# Side-chain swaps in a minibinder against a Cu-Zn superoxide dismutase

The target was a Cu-Zn superoxide dismutase from Erysipelotrichales, or possibly one domain of it. The site comprised a β-strand, a short N-terminal helix and neighbouring loops. The starting binder had 69 residues and approached it with a strand and two helices.

Target sequence: MNTFEIINILYNDAPKAYAIIKGNGVEGMLLVYSYDKGSVLVVEAQGLPDTDCNQGVHGLHIHEGTTCTGTKENPFSDAGSHFSINDCTHPYHSGDLPPLFSMNGQAWMSVYIQKFVPEQIIGRTIIIHEKADDFTTQPSGNAGKMIACGEIIELYQ

Starting binder: QLPTAEVIVLFPPGFETDDPEARRLDREAMRLLIKYLEDGSPKSMAEFLRVYYKLMELYNEVKERRRRQ

Modelled complex:
């Protein structure tokens, strides 16, 4: 699979699922497409809080939990741990995605993932973090607080 | 070695160009992205971001020029 195949899917296919991503002034969307034995994801966000401390890089993960609720201290804590089909640790969870790269609070990324099909993440959550993922520290790459969350919902056709 | 992704696209549809400098920077950005995703270091991140932001500025200039014509 290459860049042109992703672009072709985005123009010609209907997504299987979506999420509206919100929190702390962030507004975004996830689209989930089926391809071969995996998934194509599109993530778009605006209002990302870019600081000298994160340099416009925000960790991005699919979580096991089904809702974007939580506590006063941690508003998205009900999202739980990173989504994983296998007993792997960070950064090898199935839901451990490349981070978002922001310019002027805006980011767009599309990825092809062979670790899951759309049906396996429907009902899960997607989380944007305040800081970059270091791809080493357990359990979440030292990416800091969860700043935005979306519930992944099946798109009926 | 990469965090779960087999293919990564950083620019939405409509950012395509034949400009040789943009194509060179795109290849360099992809090389640096892969390096950053493999080691996760602040140095590799900064190297990638410098090229990525330059490429974003160039693509935005090309897109704006097309709108004016």
């Amino acid at each position: 699979m290459n860049t042109f195949e992703i672009i072709n899917i985005l123009y010609n296919d209907a997504p299987k699922a979506y999420a509206i991503i919100k929190g702390n002034g962030v507004e975004g969307m996830l689209l989930v497409y089926s391809y071969d034995k995996g998934s194509v994801l599109v993530v778009e966000a605006q209002g990302l809080p870019d600081t000298d401390c994160n340099q416009g890089v925000h960790g991005l993960h699919i979580h096991e939990g089904t809702t974007c609720t939580g506590t006063k201290e941690n508003p998205f804590s009900d999202a739980g741990s990173h989504f994983s089909i296998n007993d792997c640790t960070h950064p090898y969870h199935s839901g451990d995605l490349p981070p978002l790269f922001s310019m002027n609070g805006q980011a767009w990324m599309s990825v092809y993932i062979q670790k899951f099909v759309p049906e396996q993440i429907i009902g899960r959550t997607i989380i944007i973090h305040e800081k970059a993922d270091d791809f080493t520290t357990q359990p979440s790459g030292n990416a800091g607080k969860m700043i935005a969350c979306g519930e992944i919902i099946e798109l009926y056709q | 070695q990469l965090p779960t992704a087999e293919v990564i696209v950083l620019f939405p549809p409509g950012f395509e160009t034949d400009d040789p400098e943009a194509r060179r920077l795109d290849r360099e950005a992809m090389r640096l992205l892969i390096k950053y995703l493999e080691d996760g270091s602040p140095k590799s991140m900064a190297e990638f971001l410098r090229v990525y932001y330059k490429l974003m500025e160039l693509y935005n200039e090309v897109k704006e020029r097309r709108r004016r014509q």

Every structure and every verdict on binding here came from computation, not from experiment. All swaps were in the binder, and each variant was built on the running best and compared with it.

1. Ala5→Tyr, Val9→Thr, Pro13→Glu and Tyr52→Ile together underperformed the start badly in silico. Val9 had rested on the target's Thr3, Ile6 and Trp108, and Pro13 on its Ile7, Leu10, Tyr11 and Trp108. Polar replacements may have suited that greasy patch poorly, but the variant could not be placed reliably and no single swap could be blamed.

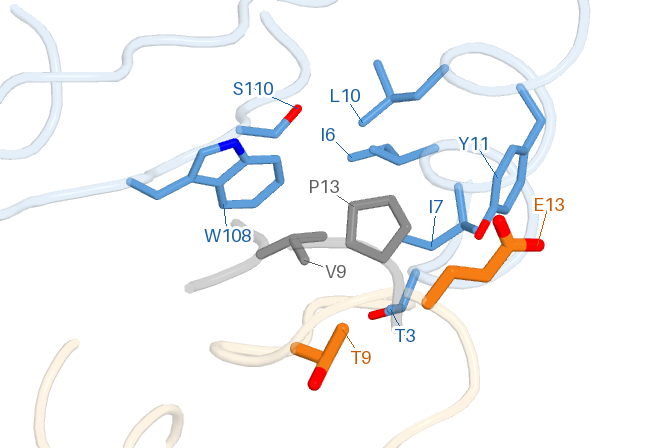
Val9→Thr and Pro13→Glu overlaid on the earlier pose, with old side chains gray, new ones orange and target residues, including Ile6 and Trp108, blue. The close-ups each come from a single predicted structure, whose polar contacts are dashed; the text counts only contacts that most of the models share.

2. Val9→Gly, Phe11→Ile, Phe48→Met and Tyr52→Phe outperformed the start in silico, and all were carried forward. Gly9 gave up valine's packing but kept its backbone pairing with target Ser110 and added a hydrogen bond to that residue. Nearby, binder Val7 moved onto the target's Pro98 and Met109, while Ile8 now faced its Met1, Ile6 and Val40, suggesting that the strand had settled differently. In the second helix, Met48 and Phe52 stayed on target Phe101, with Phe52 also reaching Ser102. Position 11 only grazed target Trp108 either way. The gain could not be divided among the swaps.

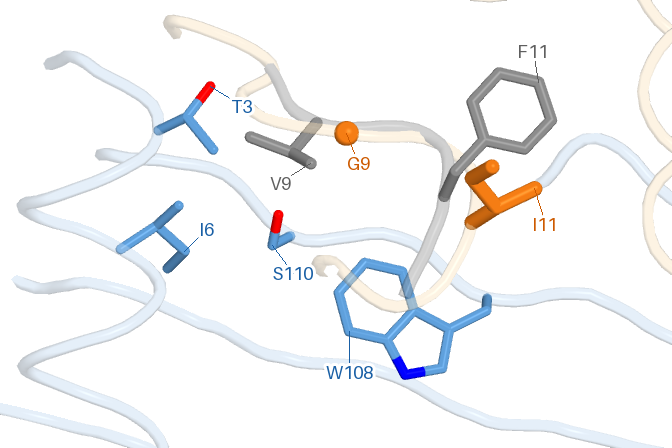
Val9→Gly and Phe11→Ile with target Thr3, Ile6, Trp108 and Ser110.

3. Thr4→Glu with Met45→Gln came out about level with the running best and was not kept. Glu4, in the loop before the strand, still touched target Lys115 and added packing and a backbone hydrogen bond with Gln114. Gln45 lay against target Val57, as methionine had. The extra contacts brought no evident benefit.

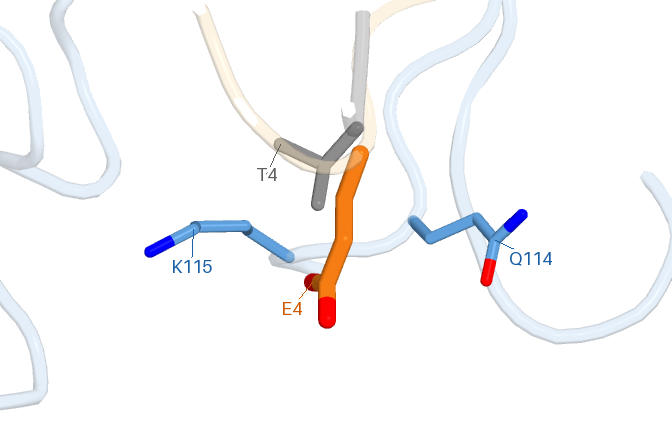
Thr4→Glu beside target Gln114 and Lys115.

4. With Tyr36→Gln and Leu37→Ile in the first helix, the design underperformed heavily in silico. Tyr36 had spanned the target's Phe101 and Phe135, and Leu37 had met its Pro98 and Phe135. No dependable binding mode remained. Losing the ring probably removed useful aromatic packing, although β-branched isoleucine may also have fitted the helix poorly.

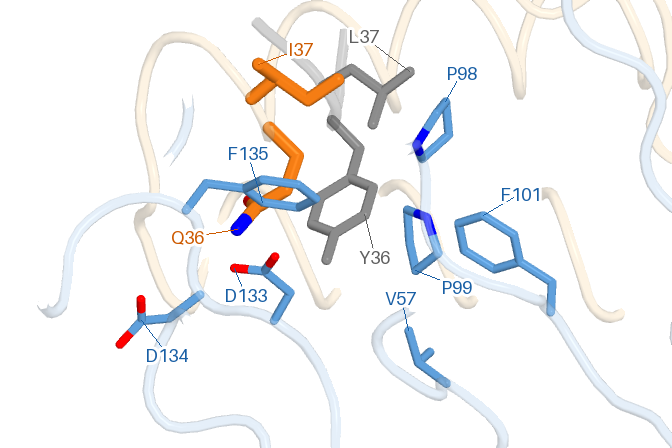
Tyr36→Gln and Leu37→Ile near target Pro98, Phe101 and Phe135.

5. Pairing Thr4→Glu with Glu16→Phe made essentially no computed difference, so the running best stood. Glu4 again formed a backbone hydrogen bond with target Gln114. Glu16 had only brushed target Thr3, and Phe16 found no lasting partner, so its ring apparently added little to the interface.

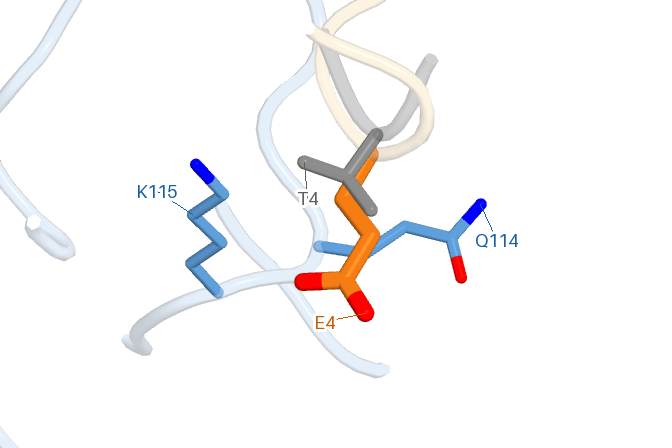
Thr4→Glu with target Gln114 and Lys115.

6. Tyr36→Val and Met48→Ile underperformed by a wide margin in silico. Both old side chains had leaned on target Phe101, and Tyr36 on Phe135 too, whereas the variant's placement was uncertain. Shorter, β-branched residues plausibly lacked the reach to cover those rings, and they are also less at home in helices.

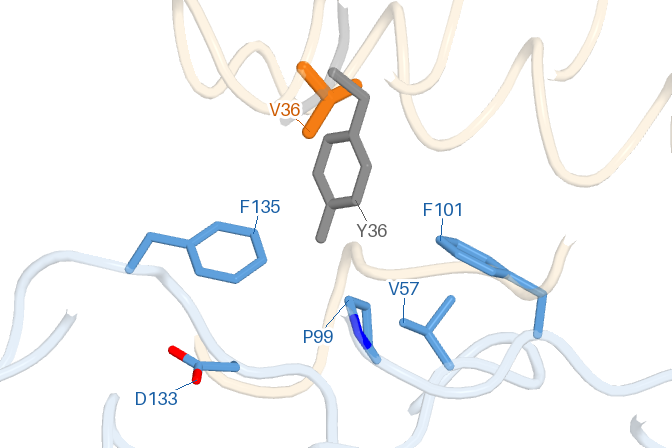
Tyr36→Val overlaid on the earlier pose, near target Phe101 and Phe135.

7. The variant carrying Ile8→Ala, Glu16→Gln, Met48→Val and Tyr53→Ala severely underperformed in silico. Ile8 had sat among the target's Met1, Ile6, Val40, Val111 and Tyr112, and Met48 on its Phe101. Tyr53 had touched target Met103 and hydrogen-bonded to the Gln55 backbone. The binder now docked differently, with Ala53 on target Ile20 and the other swapped residues disengaged, probably because so much hydrophobic surface was trimmed at once.

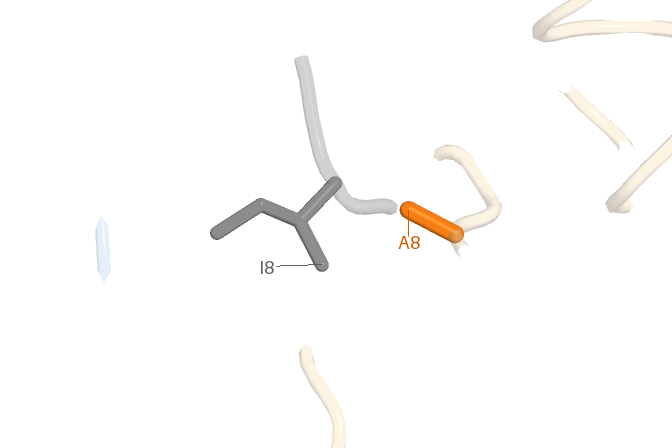
Close-up of the binder's Ile8→Ala swap.

8. Leu2→Pro, Glu6→Arg, Met48→Val and Arg50→Lys also fell far below the running best in silico. The binder shifted: position 2 left target Phe135, position 48 left Phe101, and position 6 lost its hydrogen bonds to the target's Met1 and Tyr112. Position 50 had no stable contact before or after. Charge reversal in the strand and shortening at 48 were both plausible causes.

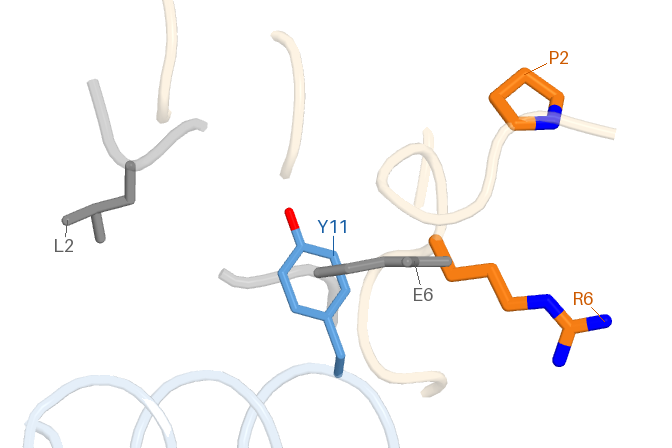
Glu6→Arg and Leu2→Pro with target Tyr11.

9. Combining Ile8→Gly with Phe52→Trp gave a variant that greatly underperformed in silico. No trustworthy complex emerged. Glycine removed the side chain lodged among target Ile6, Val40 and Tyr112 and may have loosened the strand, while tryptophan may have been too bulky against target Phe101 and Ser102.

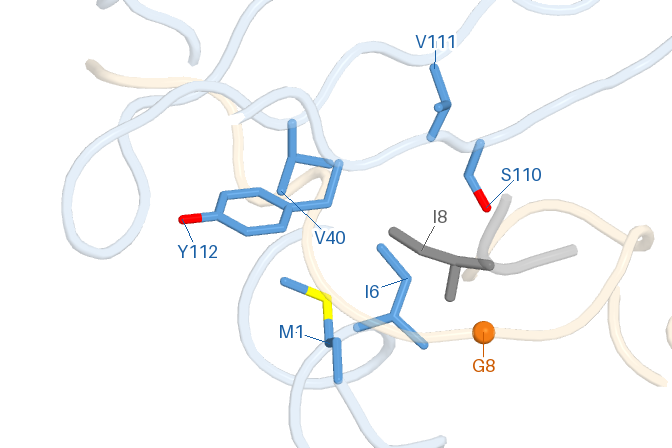
Ile8→Gly overlaid on the earlier pose, among target Met1, Ile6, Val40 and Tyr112.

10. Pro12→Leu and Tyr53→Val underperformed sharply in silico. The binder adopted another pose, with position 12 moving from target Trp108 to Pro15, and position 53 from target Gln55 and Met103 to Ile20. Proline's rigidity in the loop, or a ring's reach at 53, may have helped hold the earlier arrangement.

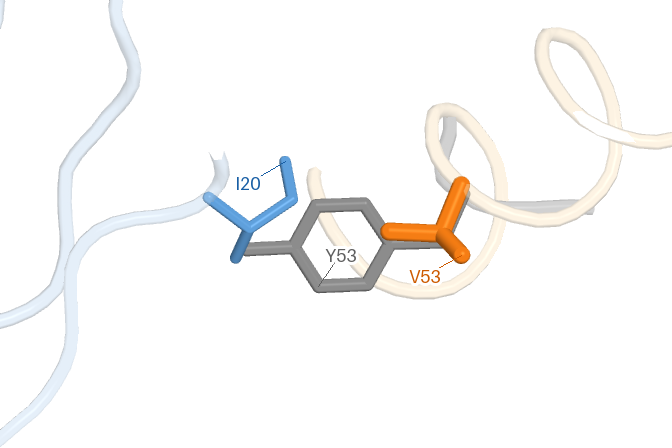
Tyr53→Val with target Ile20.

11. Met48→Phe and Tyr53→His outperformed the running best in silico, and this variant took its place. The restored Phe48 met target Phe101 ring against ring, plausibly a firmer fit than flexible methionine gave. His53 stayed on target Met103 without tyrosine's hydrogen bond to Gln55. Packing also lapsed between binder Met45 and target Val57, and between binder Phe52 and target Ser102, so the contacts alone did not explain the gain.

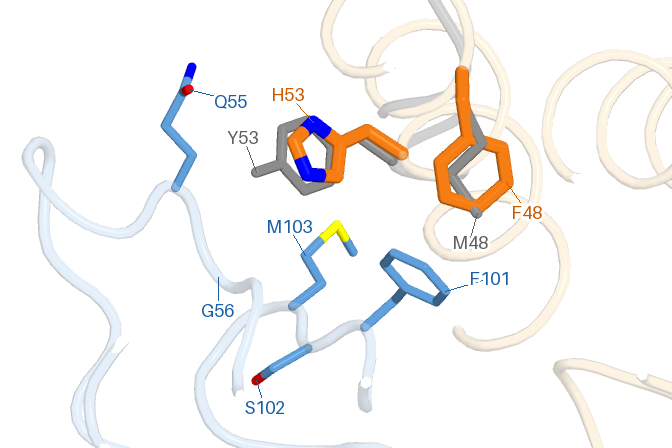
Tyr53→His and Met48→Phe near target Gln55, Phe101 and Met103.

12. A large computed loss followed Thr4→Glu, Ala5→Ile, Met45→Asp and Phe48→Tyr. The binder had no convincing placement. Glu4 had been tolerated earlier, which pointed to the other swaps. Isoleucine may have crowded alanine's spot against target Pro98 and Ile113, aspartate put a charge near target Val57, and tyrosine brought a hydroxyl to the nonpolar contact with Phe101.

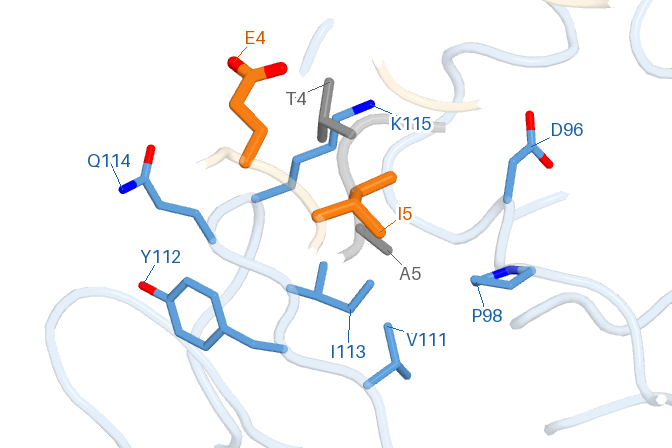
Ala5→Ile and Thr4→Glu near target Pro98, Ile113, Gln114 and Lys115.

13. Phe15→Pro with Phe48→Met underperformed in silico, though less drastically. Met48 still touched target Phe101, and the binder regained its packing on target Val57 and Ser102. Position 15 had no consistent target contact in either form. This supported a preference for phenylalanine at 48, although proline could have altered the binder's own loop.

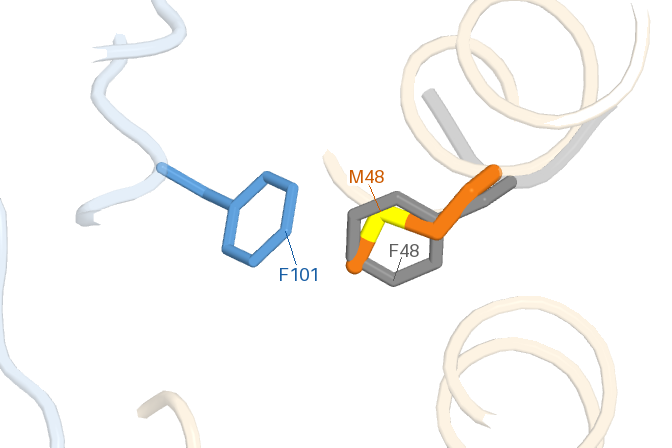
Phe48→Met against target Phe101.

14. Ile8→Val and Thr17→Ile roughly matched the running best in silico and were not adopted. Val8 no longer reached target Val40 but retained the remaining packing and the backbone pairing with Ser110. Position 17 stayed off the interface. A slightly smaller branched hydrophobe therefore seemed sufficient at 8.

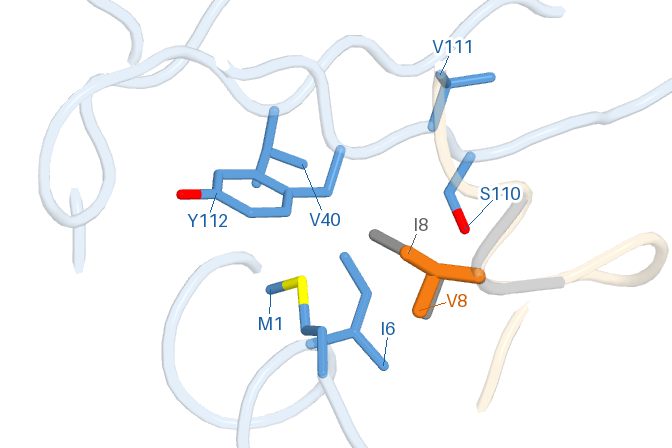
Ile8→Val among target Ile6, Val40, Ser110 and Tyr112.

15. With Pro3→Leu, Gly9→Asn, Leu10→Phe and Phe52→Leu, the variant underperformed by a long way in silico. Leu3 picked up target Pro98, Phe10 added target Met109, and Leu52 remained on Phe101. However, Asn9 kept only the backbone pairing with target Ser110, and binder Ile8 lost target Val40 and Tyr112. Poorer seating of the strand may have outweighed the new packing.

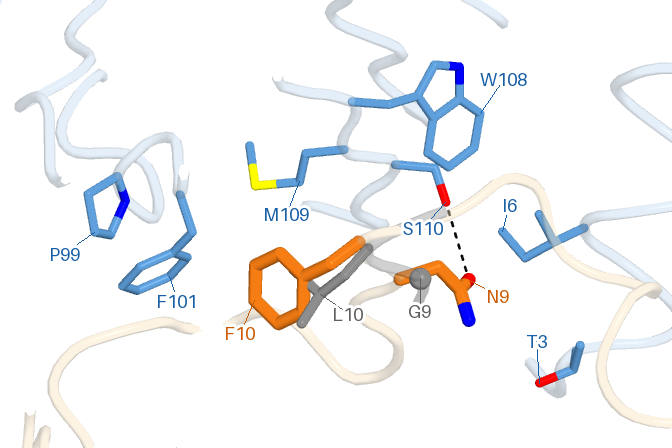
Gly9→Asn and Leu10→Phe near target Phe101, Trp108, Met109 and Ser110.

16. Gln1→Met, Pro12→Ile, Gly40→Val and His53→Trp strongly underperformed in silico. The model could not settle on a complex. Pro12 had lain on target Trp108 and His53 on Met103, while Gln1 and Gly40 had only skimmed the target. Added bulk could have been responsible, as could losing the distinctive backbone geometry of proline and glycine in loops.

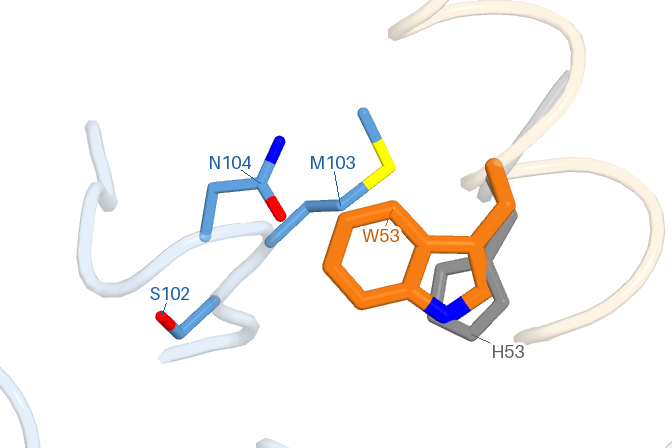
His53→Trp overlaid on the earlier pose, near target Ser102, Met103 and Asn104.

The best design overall was variant 11, which far outperformed the start in silico. It carried Val9→Gly, Phe11→Ile, Tyr52→Phe and Tyr53→His, with position 48 back at its original phenylalanine.

Final binder: QLPTAEVIGLIPPGFETDDPEARRLDREAMRLLIKYLEDGSPKSMAEFLRVFHKLMELYNEVKERRRRQ

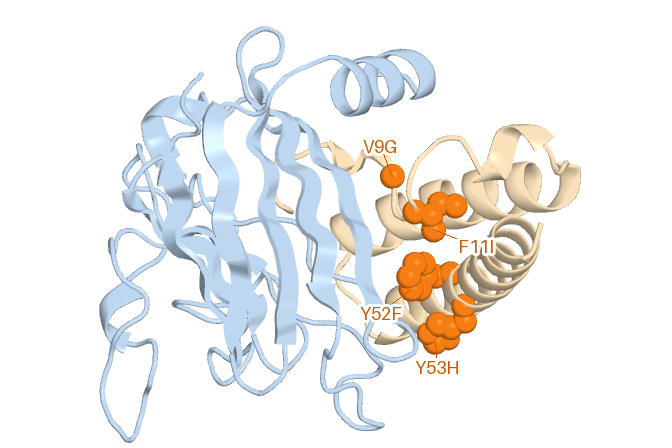
The final complex, with the target pale blue, the binder pale orange and side chains that differ from the start as orange spheres.

The predictions favored a binder strand paired with the target's Ser110 and Tyr112 backbone, with isoleucine or valine at 8 and, in the best design, glycine at 9. They also favored a hydrophobic cluster around target Phe101, made of binder Leu10, Leu33, Tyr36, Phe48 and Phe52, with Tyr36 and Leu37 covering target Phe135. At the edges, the best design kept a small Ala5 by target Pro98, prolines at 12 and 13 on target Trp108, and a modest ring at 53 against target Met103.

Because swaps always came in groups, the things to avoid remained inferences. The predictions disfavored variants that stripped the side chain from 8, put short or β-branched residues at 36, 48 or 53, enlarged position 5 or replaced Pro12. Extra peripheral contacts brought no predicted gain in binding.